The target is the PKD domain-containing protein from candidate division WOR-3 bacterium, and the binder is a 69-residue minibinder.

Target sequence: MNSQWRRVIYFLLLVVTVGCQNQPPSVPILWGPQRGRPNDTLVFSMISLDKEGDSIAYLIEINQESLFGWSQWFPPGIEVNQQLSFNDTGSYILRVKARDSQHESGWSDEYQVWIRLYLPSVPRKPSGPDSAVVGVPVTFYTSGLHPLDELVSFQFWWGDTTGDWSGFVMPGTVVRDSHTFNSAGTFEVRCRAKDKEGCVSGWSAPETIFIYNAQSH

Starting binder sequence: MRLREDSDDDDYVTFTLTSDDGNEYILEVPKDASPSDSPGGLSFTVRVEEGDDEREYTFPSNAKVRKKK

The predicted pose of the binder on its target:
Amino acid sequence: MNSQWRRVIYFLLLVVTVGCQNQPPSVPILWGPQRGRPNDTLVFSMISLDKEGDSIAYLIEINQESLFGWSQWFPPGIEVNQQLSFNDTGSYILRVKARDSQHESGWSDEYQVWIRLYLPSVPRKPSGPDSAVVGVPVTFYTSGLHPLDELVSFQFWWGDTTGDWSGFVMPGTVVRDSHTFNSAGTFEVRCRAKDKEGCVSGWSAPETIFIYNAQSH
Amino acid sequence: MRLREDSDDDDYVTFTLTSDDGNEYILEVPKDASPSDSPGGLSFTVRVEEGDDEREYTFPSNAKVRKKK
Repeated sequence: MNSQWRRVIYFLLLVVTVGCQNQPPSVPILWGPQRGRPNDTLVFSMISLDKEGDSIAYLIEINQESLFGWSQWFPPGIEVNQQLSFNDTGSYILRVKARDSQHESGWSDEYQVWIRLYLPSVPRKPSGPDSAVVGVPVTFYTSGLHPLDELVSFQFWWGDTTGDWSGFVMPGTVVRDSHTFNSAGTFEVRCRAKDKEGCVSGWSAPETIFIYNAQSH
Repeated sequence: MRLREDSDDDDYVTFTLTSDDGNEYILEVPKDASPSDSPGGLSFTVRVEEGDDEREYTFPSNAKVRKKK
């Protein structure tokens, strides 16, 4: 009787110790830029949790290929950042999974990245007065975006001269510049944008301004 | 998470990272390493409390990380 109870107690204790499970890490969340240029360094981030606090390694795939294998170990619940560059234009699909020492998670959702020769967007048509007097400064406004959300600089064409490039501003920022026309006539005012890589957009649609002499009313 | 500098010797700075659950991880960060120069292009970022502020620290991939105990 006592030896069978000892075996039962030992078996129950063994089952309890063997039944202590390490759960796999959570399926990772992957995020980063959706667009980039060939050979740009892009940063993608991932995070996974582990309820037991075990260290986590990551495996990232690009178009279903793993170029790096499993990463080193990281604490769970921290942001891990992976620098990637893509030599060719195209669409790339990223996904990541995690592991602890015993189990692998499932794959993250697929994350699509577009690699293209992006240019600044063509700026908005300049905004300003319909007419002005010869020799009186006029002010025009514009704004523009960038597909990569990069800083942009603007340049006005006044119809008679080219203006200077503005400082670099966040996309969507309204910029202004002023010009004095020295001759009467009709002028088409346009603007364009550049980014820090030196890529330049096309010219905007024109805004027409009529310049007249004060004596003619 | 909470971050404490434990030591600073000629080659490494050692930190203890403590999670909200009380787990501790030892970080050994080479002094000449930079996240931008890390082999394989990996780095990691930890959000930590410093007084009333929350700050982010980024470590290079060749920082050694292990769970304490």

Every structure and binding outcome here is a computed estimate drawn from predicted interfaces; none has been measured.

### Variant 1: positions 42 and 65

The starting design is the first incumbent. This variant carries two mutations: asparagine in place of Leu42, in a binder loop, and histidine in place of Val65, on the binder's last strand. The model gives the incumbent no settled placement on the target, so neither old residue has a contact to describe.

The pair is predicted to bind worse, and the incumbent stays. The variant has no dependable placement either, so the contacts cannot say why.

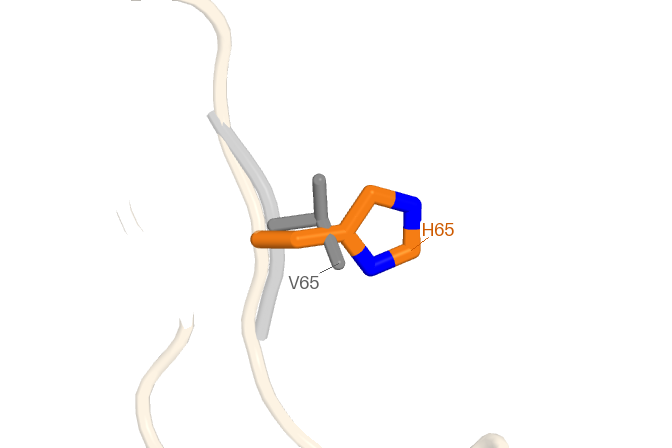
Histidine (orange) in place of the binder's Val65 (gray), with the old binder laid onto the new pose; target residues would be blue, but none is close enough to be drawn. Only one of the repeated predictions is pictured each time, with dashes for its possible hydrogen bonds; only those that persist from model to model count as bonds in the text.

### Variant 2: positions 44 and 47

Both mutations fall on the binder's fourth strand: valine in place of Phe44 and valine in place of Arg47. The incumbent is still the starting design, so again there are no trustworthy contacts to lose.

This variant scores below the incumbent and is dropped. It too lacks a reliable pose, which leaves the result unexplained.

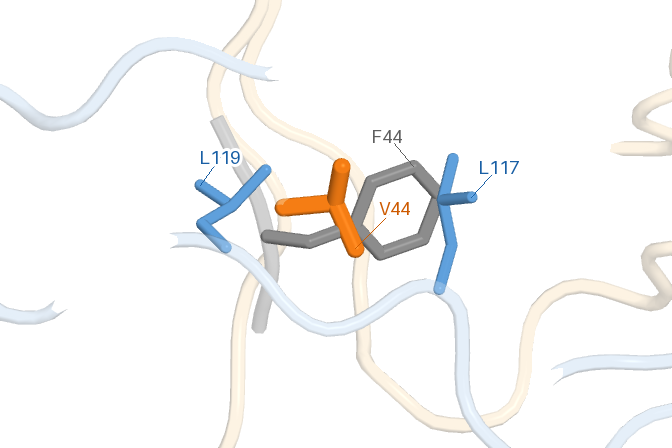
Valine in place of the binder's Phe44, with the old binder laid onto the new pose, near the target's Leu117 and Leu119.

### Variant 3: positions 38 and 44

Here valine replaces Ser38, in a loop, and alanine replaces Phe44. The old residues still have no assigned contacts.

The variant is predicted to bind better and becomes the incumbent. Alanine 44 now rests against the target's Phe74, while Val38 makes no lasting contact. A small nonpolar side chain may fit the strand close to that aromatic ring, but the two mutations arrive together, so neither can be credited alone.

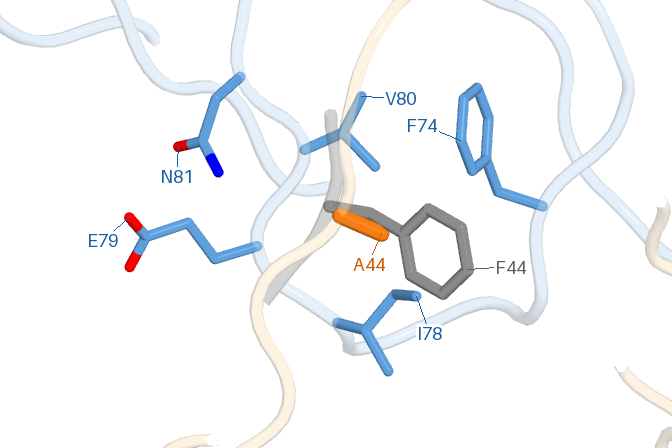
Alanine in place of the binder's Phe44, near the target's Phe74, Ile78, Glu79, Val80 and Asn81.

### Variant 4: positions 17 and 47

Phenylalanine goes in place of Leu17, on the second strand, and glycine in place of Arg47. In the incumbent, Leu17 only grazes the target's Pro75, whereas Arg47 forms a salt bridge with the target's Glu79.

The pair is predicted to be severely damaging, so the incumbent is kept. No convincing placement survives. Glycine has no charge to offer Glu79, which may contribute, though the change at position 17 clouds the picture.

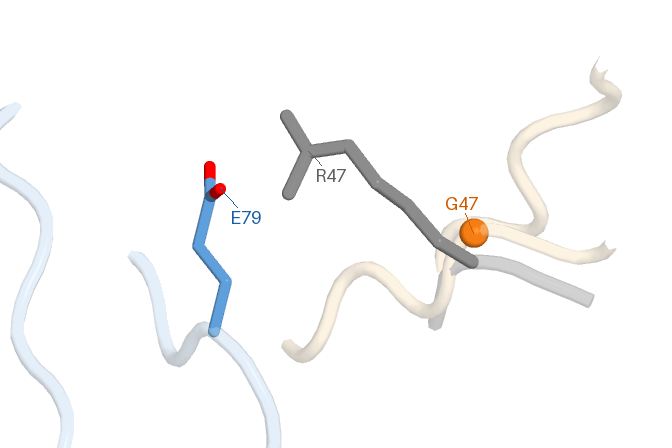
Glycine in place of the binder's Arg47, laid onto the incumbent's pose, beside the target's Glu79.

### Variant 5: position 47

This is a single mutation: glutamine in place of Arg47, the residue whose salt bridge reaches the target's Glu79.

Predicted binding is far weaker, and the incumbent remains. The settled pose is lost here as well. Glutamine is polar but uncharged, so the likely cost is the attraction between opposite charges. With only one mutation, the result does belong to position 47.

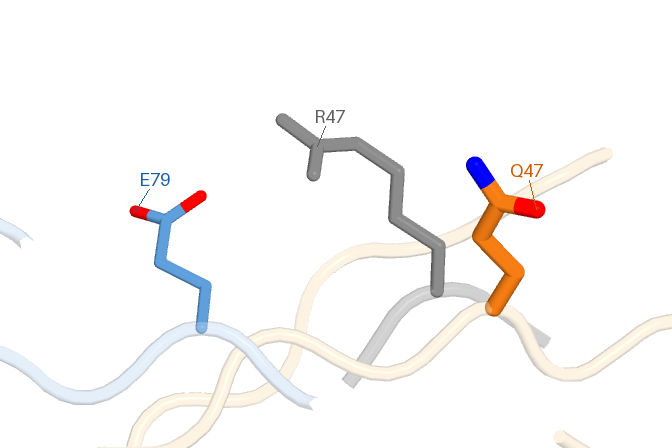
Glutamine in place of the binder's Arg47, laid onto the incumbent's pose, beside the target's Glu79.

### Variant 6: positions 27 and 61

Valine replaces Leu27, on the third strand, and glycine replaces Ser61, in a loop. Leu27 has no lasting contact with the target; Ser61 uses its backbone to hydrogen-bond to the target's Gln72.

The variant scores above the incumbent and takes its place. Yet Val27 still makes no steady contact, and Gly61 keeps the same backbone hydrogen bond. Elsewhere, Ser43 gains a hydrogen bond to the target's Asn81 and Phe59 gains packing on Ile78, while the Arg47 salt bridge with Glu79 disappears. These mixed changes do not clearly explain the gain, and they show that a better-scoring design can do without that salt bridge.

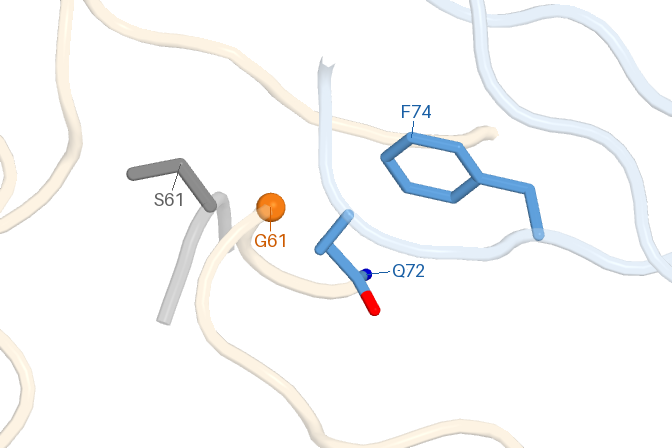
Glycine in place of the binder's Ser61, near the target's Gln72 and Phe74.

### Variant 7: positions 39 and 42

Two loop mutations come next: tyrosine in place of Pro39 and serine in place of Leu42. Pro39 lightly touches the target's Phe68 and Gln82, and Leu42 packs against Gln82.

Together they are expected to reduce affinity greatly, and the incumbent holds. The model no longer finds a firm placement. Serine is smaller and more polar than leucine, so lost nonpolar contact is a plausible cause, but the new tyrosine could be to blame instead.

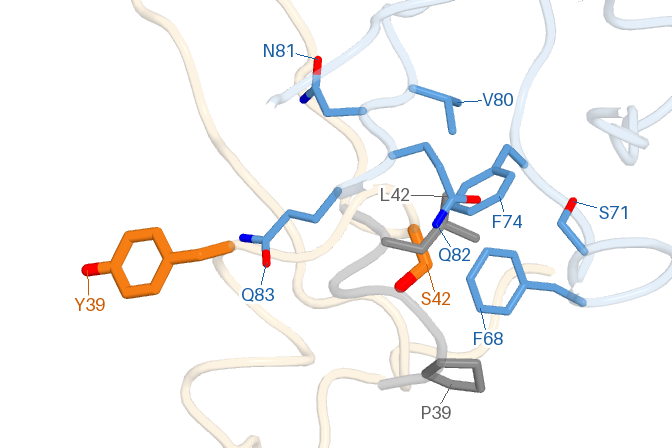
Serine in place of the binder's Leu42 and tyrosine in place of Pro39, laid onto the incumbent's pose, near the target's Phe68, Ser71, Phe74, Val80, Asn81, Gln82 and Gln83.

### Variant 8: positions 46 and 65

Tryptophan goes in place of Val46, on the fourth strand, and lysine in place of Val65. Val46 packs on the target's Ile78; Val65 lies against Trp73, Phe74 and Pro75.

The variant falls far below the incumbent, which is retained. Its pose is no longer reliable. Lysine brings a charge to a largely nonpolar patch, and tryptophan is much bulkier than valine; either might be the problem, and this test cannot separate them.

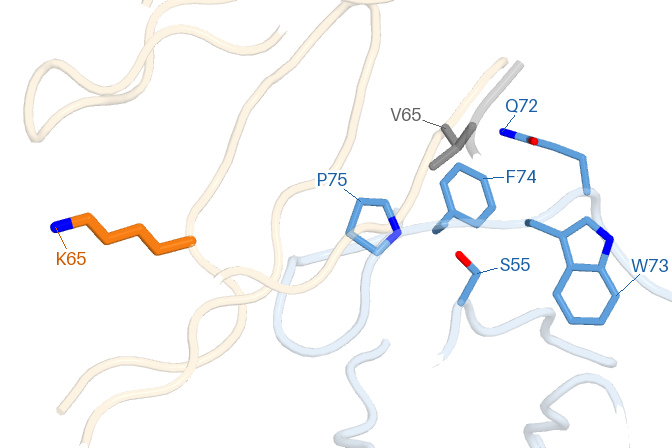
Lysine in place of the binder's Val65, laid onto the incumbent's pose, near the target's Ser55, Gln72, Trp73, Phe74 and Pro75.

### Variant 9: position 65

Only one residue changes: tryptophan in place of Val65, which in the incumbent packs on the target's Trp73, Phe74 and Pro75.

This mutation is predicted to strengthen binding by a large margin, and the variant becomes the incumbent. Trp65 packs on Phe74, Pro75 and Ile78, and its backbone hydrogen-bonds to Gln72. Nearby, the binder's Leu17 now packs on Pro75 and Thr45 on Glu79. The probable reason is that a large aromatic side chain covers more of this nonpolar patch than valine can.

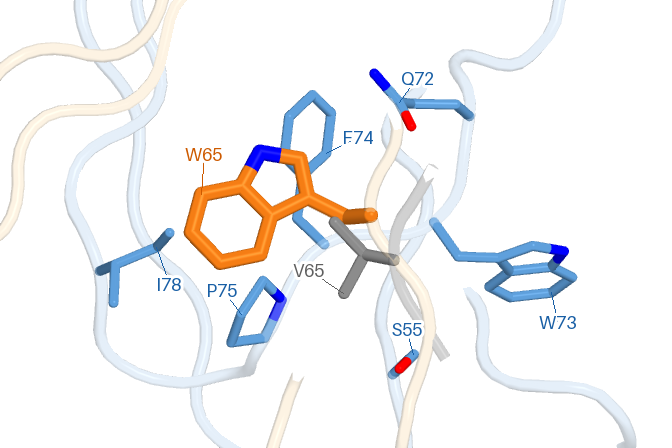
Tryptophan in place of the binder's Val65, near the target's Ser55, Gln72, Trp73, Phe74, Pro75 and Ile78.

### Variant 10: positions 25 and 64

Isoleucine replaces Tyr25, on the third strand, and leucine replaces Lys64, on the last. Tyr25 packs on the target's Pro75 and Pro76, and its side chain hydrogen-bonds to the backbone of Gly53. Lys64 has only a glancing contact with Gln72.

The pair is predicted to bind far worse and is not carried forward. Ile25 keeps Pro75 but loses Pro76 and the hydrogen bond, while Leu64 touches nothing steadily. Isoleucine has no polar group to replace tyrosine's hydroxyl, a likely part of the loss, although position 64 changes too.

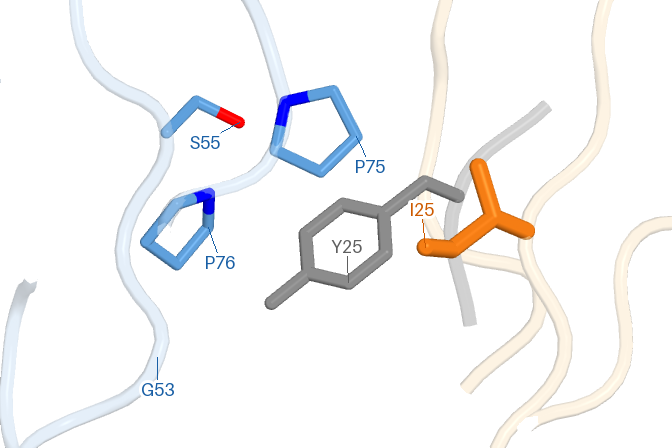
Isoleucine in place of the binder's Tyr25, near the target's Gly53, Ser55, Pro75 and Pro76.

### Variant 11: position 64

Glutamic acid goes in place of Lys64 alone, reversing the charge of a residue that makes only slight contact with the target's Gln72.

The mutation is predicted to be tolerated: the score is about the same, and the incumbent stays. Glu64 makes the same slight contact. Charge probably matters little at such a marginal position.

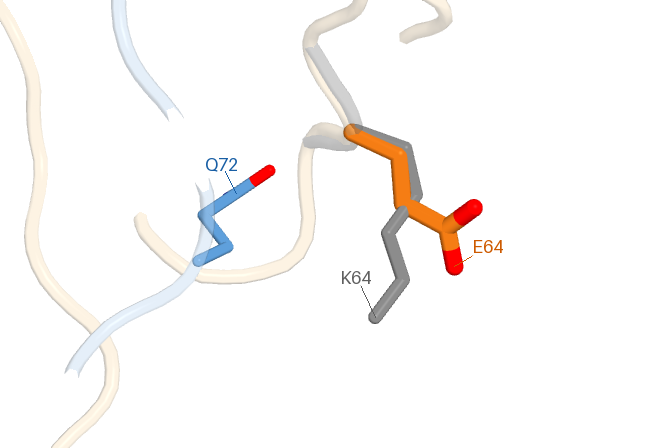
Glutamic acid in place of the binder's Lys64, near the target's Gln72.

### Variant 12: position 42

Lysine replaces Leu42, again as a lone mutation. In the incumbent this leucine packs on the target's Ser71, Phe74, Val80, Asn81 and Gln82.

Affinity is expected to drop steeply, so the incumbent is unchanged. The well-defined pose vanishes. A charged side chain is a poor match for a site that includes Phe74 and Val80, and here no second mutation shares the blame.

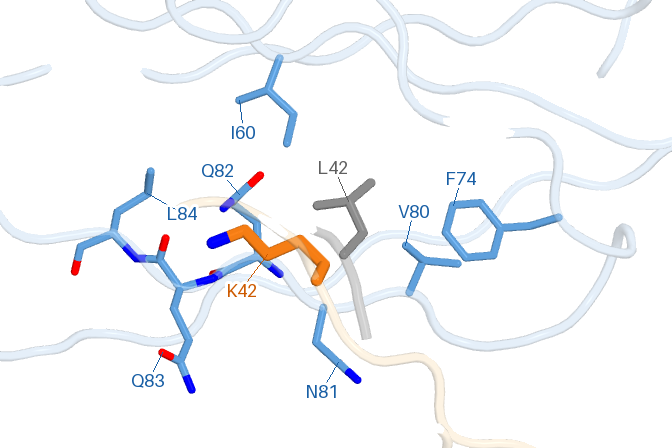
Lysine in place of the binder's Leu42, laid onto the incumbent's pose, near the target's Ile60, Phe74, Val80, Asn81, Gln82, Gln83 and Leu84.

### Variant 13: positions 40 and 65

Glutamine goes in place of Gly40, in a loop, and leucine in place of Trp65. Gly40 brushes the target's Phe68 and Gln82; Trp65 packs on Phe74, Pro75 and Ile78, with a backbone hydrogen bond to Gln72.

The variant scores far below the incumbent and is set aside. Gln40 actually gains contacts, including packing on Phe68 and a side-chain hydrogen bond to its backbone. Leu65, however, keeps only Phe74 and Pro75. Leucine's smaller, non-aromatic side chain may cover too little, though Gln40 could also do harm.

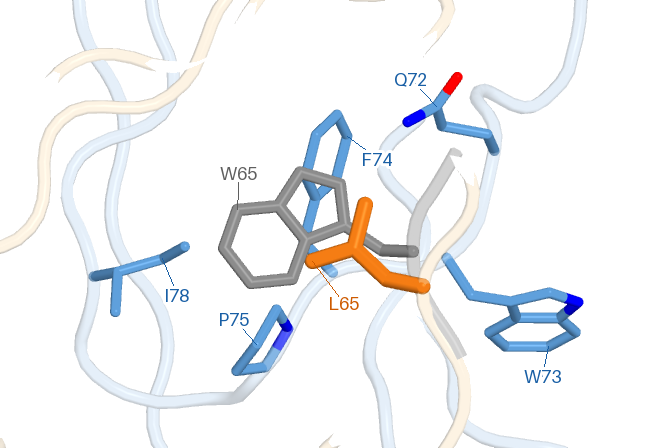
Leucine in place of the binder's Trp65, near the target's Gln72, Trp73, Phe74, Pro75 and Ile78.

### Variant 14: positions 44 and 65

Phenylalanine returns in place of Ala44, and isoleucine goes in place of Trp65. Ala44 packs on the target's Phe74, while Trp65 covers Phe74, Pro75 and Ile78.

Together these mutations are predicted to weaken binding severely, and the incumbent stands. Phe44 reaches Phe74, Ile78 and Val80, but Ile65 keeps only Phe74 and Pro75. More contacts at position 44 evidently do not rescue the design; the smaller residue at 65 is a plausible cause, not a proven one.

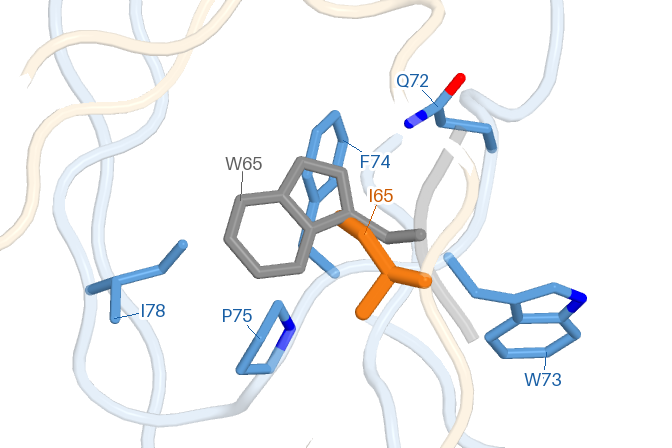
Isoleucine in place of the binder's Trp65, near the target's Gln72, Trp73, Phe74, Pro75 and Ile78.

### Variant 15: positions 25 and 42

Lysine replaces Tyr25 and phenylalanine replaces Leu42. Tyr25 packs on the target's Pro75 and Pro76 and hydrogen-bonds to the backbone of Gly53; Leu42 sits against Ser71, Phe74, Val80, Asn81 and Gln82.

Predicted binding is much worse, and the incumbent remains. Lys25 retains only Pro75. Phe42 reaches Met46 and Tyr58 but gives up Val80 and Asn81. Losing tyrosine's aromatic ring beside the prolines may hurt, but the contribution of each mutation stays unresolved.

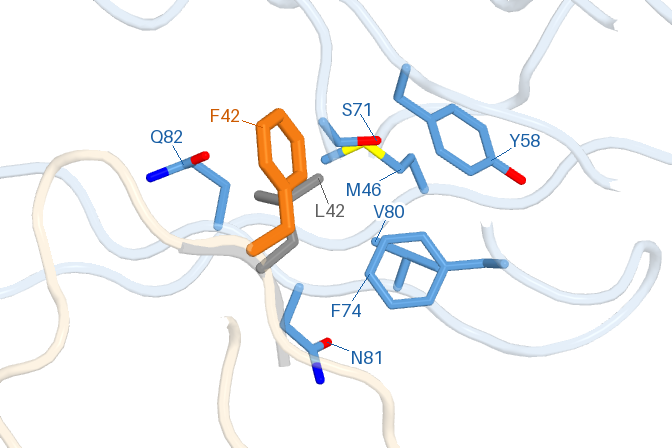
Phenylalanine in place of the binder's Leu42, near the target's Met46, Tyr58, Ser71, Phe74, Val80, Asn81 and Gln82.

### Variant 16: position 65

Methionine goes in place of Trp65, by itself. The tryptophan packs on the target's Phe74, Pro75 and Ile78 and has a backbone hydrogen bond to Gln72.

The mutation is predicted to be damaging, by a plain margin, and the incumbent is kept. Met65 still packs on Phe74 and Pro75 but loses Ile78 and its own hydrogen bond to Gln72. Methionine is nonpolar but lacks the broad aromatic surface, which probably accounts for some of the drop.

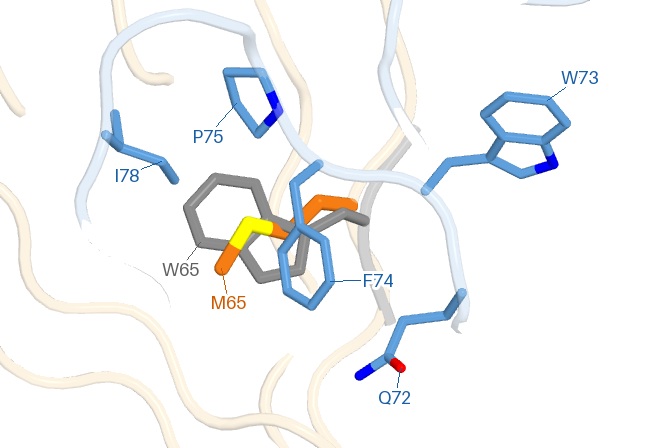
Methionine in place of the binder's Trp65, near the target's Gln72, Trp73, Phe74, Pro75 and Ile78.

### What this target wants

The best design overall is the ninth variant, which carries Val27, Val38, Ala44, Gly61 and Trp65. It is predicted to bind far better than the starting design.

Final binder sequence: MRLREDSDDDDYVTFTLTSDDGNEYIVEVPKDASPSDVPGGLSATVRVEEGDDEREYTFPGNAKWRKKK

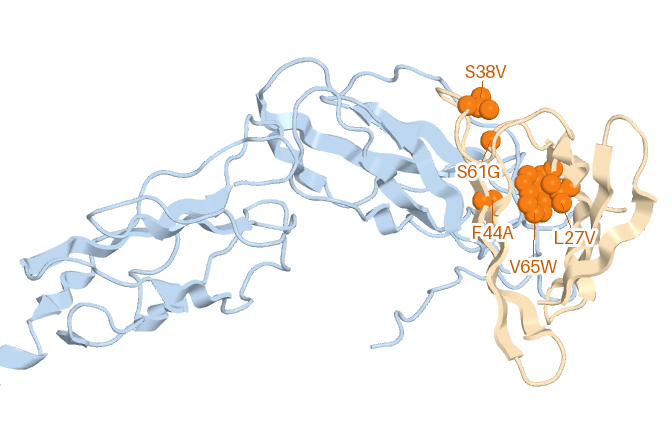
The whole final complex, with the target pale blue, the binder pale orange, and the side chains that differ from the start shown as orange spheres.

The predictions favor a large aromatic residue at binder position 65, against the target's Phe74, Pro75 and Ile78. Tryptophan beats valine and methionine in single-mutation tests; leucine, isoleucine and lysine also fare badly there, but always with a partner mutation.

Position 42 favors leucine, facing Phe74 and Val80. Lysine alone is very damaging, so charge is best avoided; serine and phenylalanine appear only in losing pairs. Tyrosine at 25 combines packing on Pro75 and Pro76 with a hydrogen bond to Gly53, and both pairs that remove it fail.

Along the fourth strand, Ser43 and Thr45 pair backbone to backbone with the target's Asn81 and Glu79. Between them, small Ala44 looks suitable, though it is never tested alone. Val46 packs on Ile78, and its only replacement, tryptophan, fails alongside another mutation. Arg47 is worth keeping with caution: its loss is costly in an early design, but the final one shows no salt bridge there. Lys67, never mutated, supplies a positive charge to the target's Asp54.

Position 64 is more forgiving, at least of glutamic acid. Finally, added contacts are no guarantee: Gln40 and Phe44 both gain them in variants predicted to bind far worse.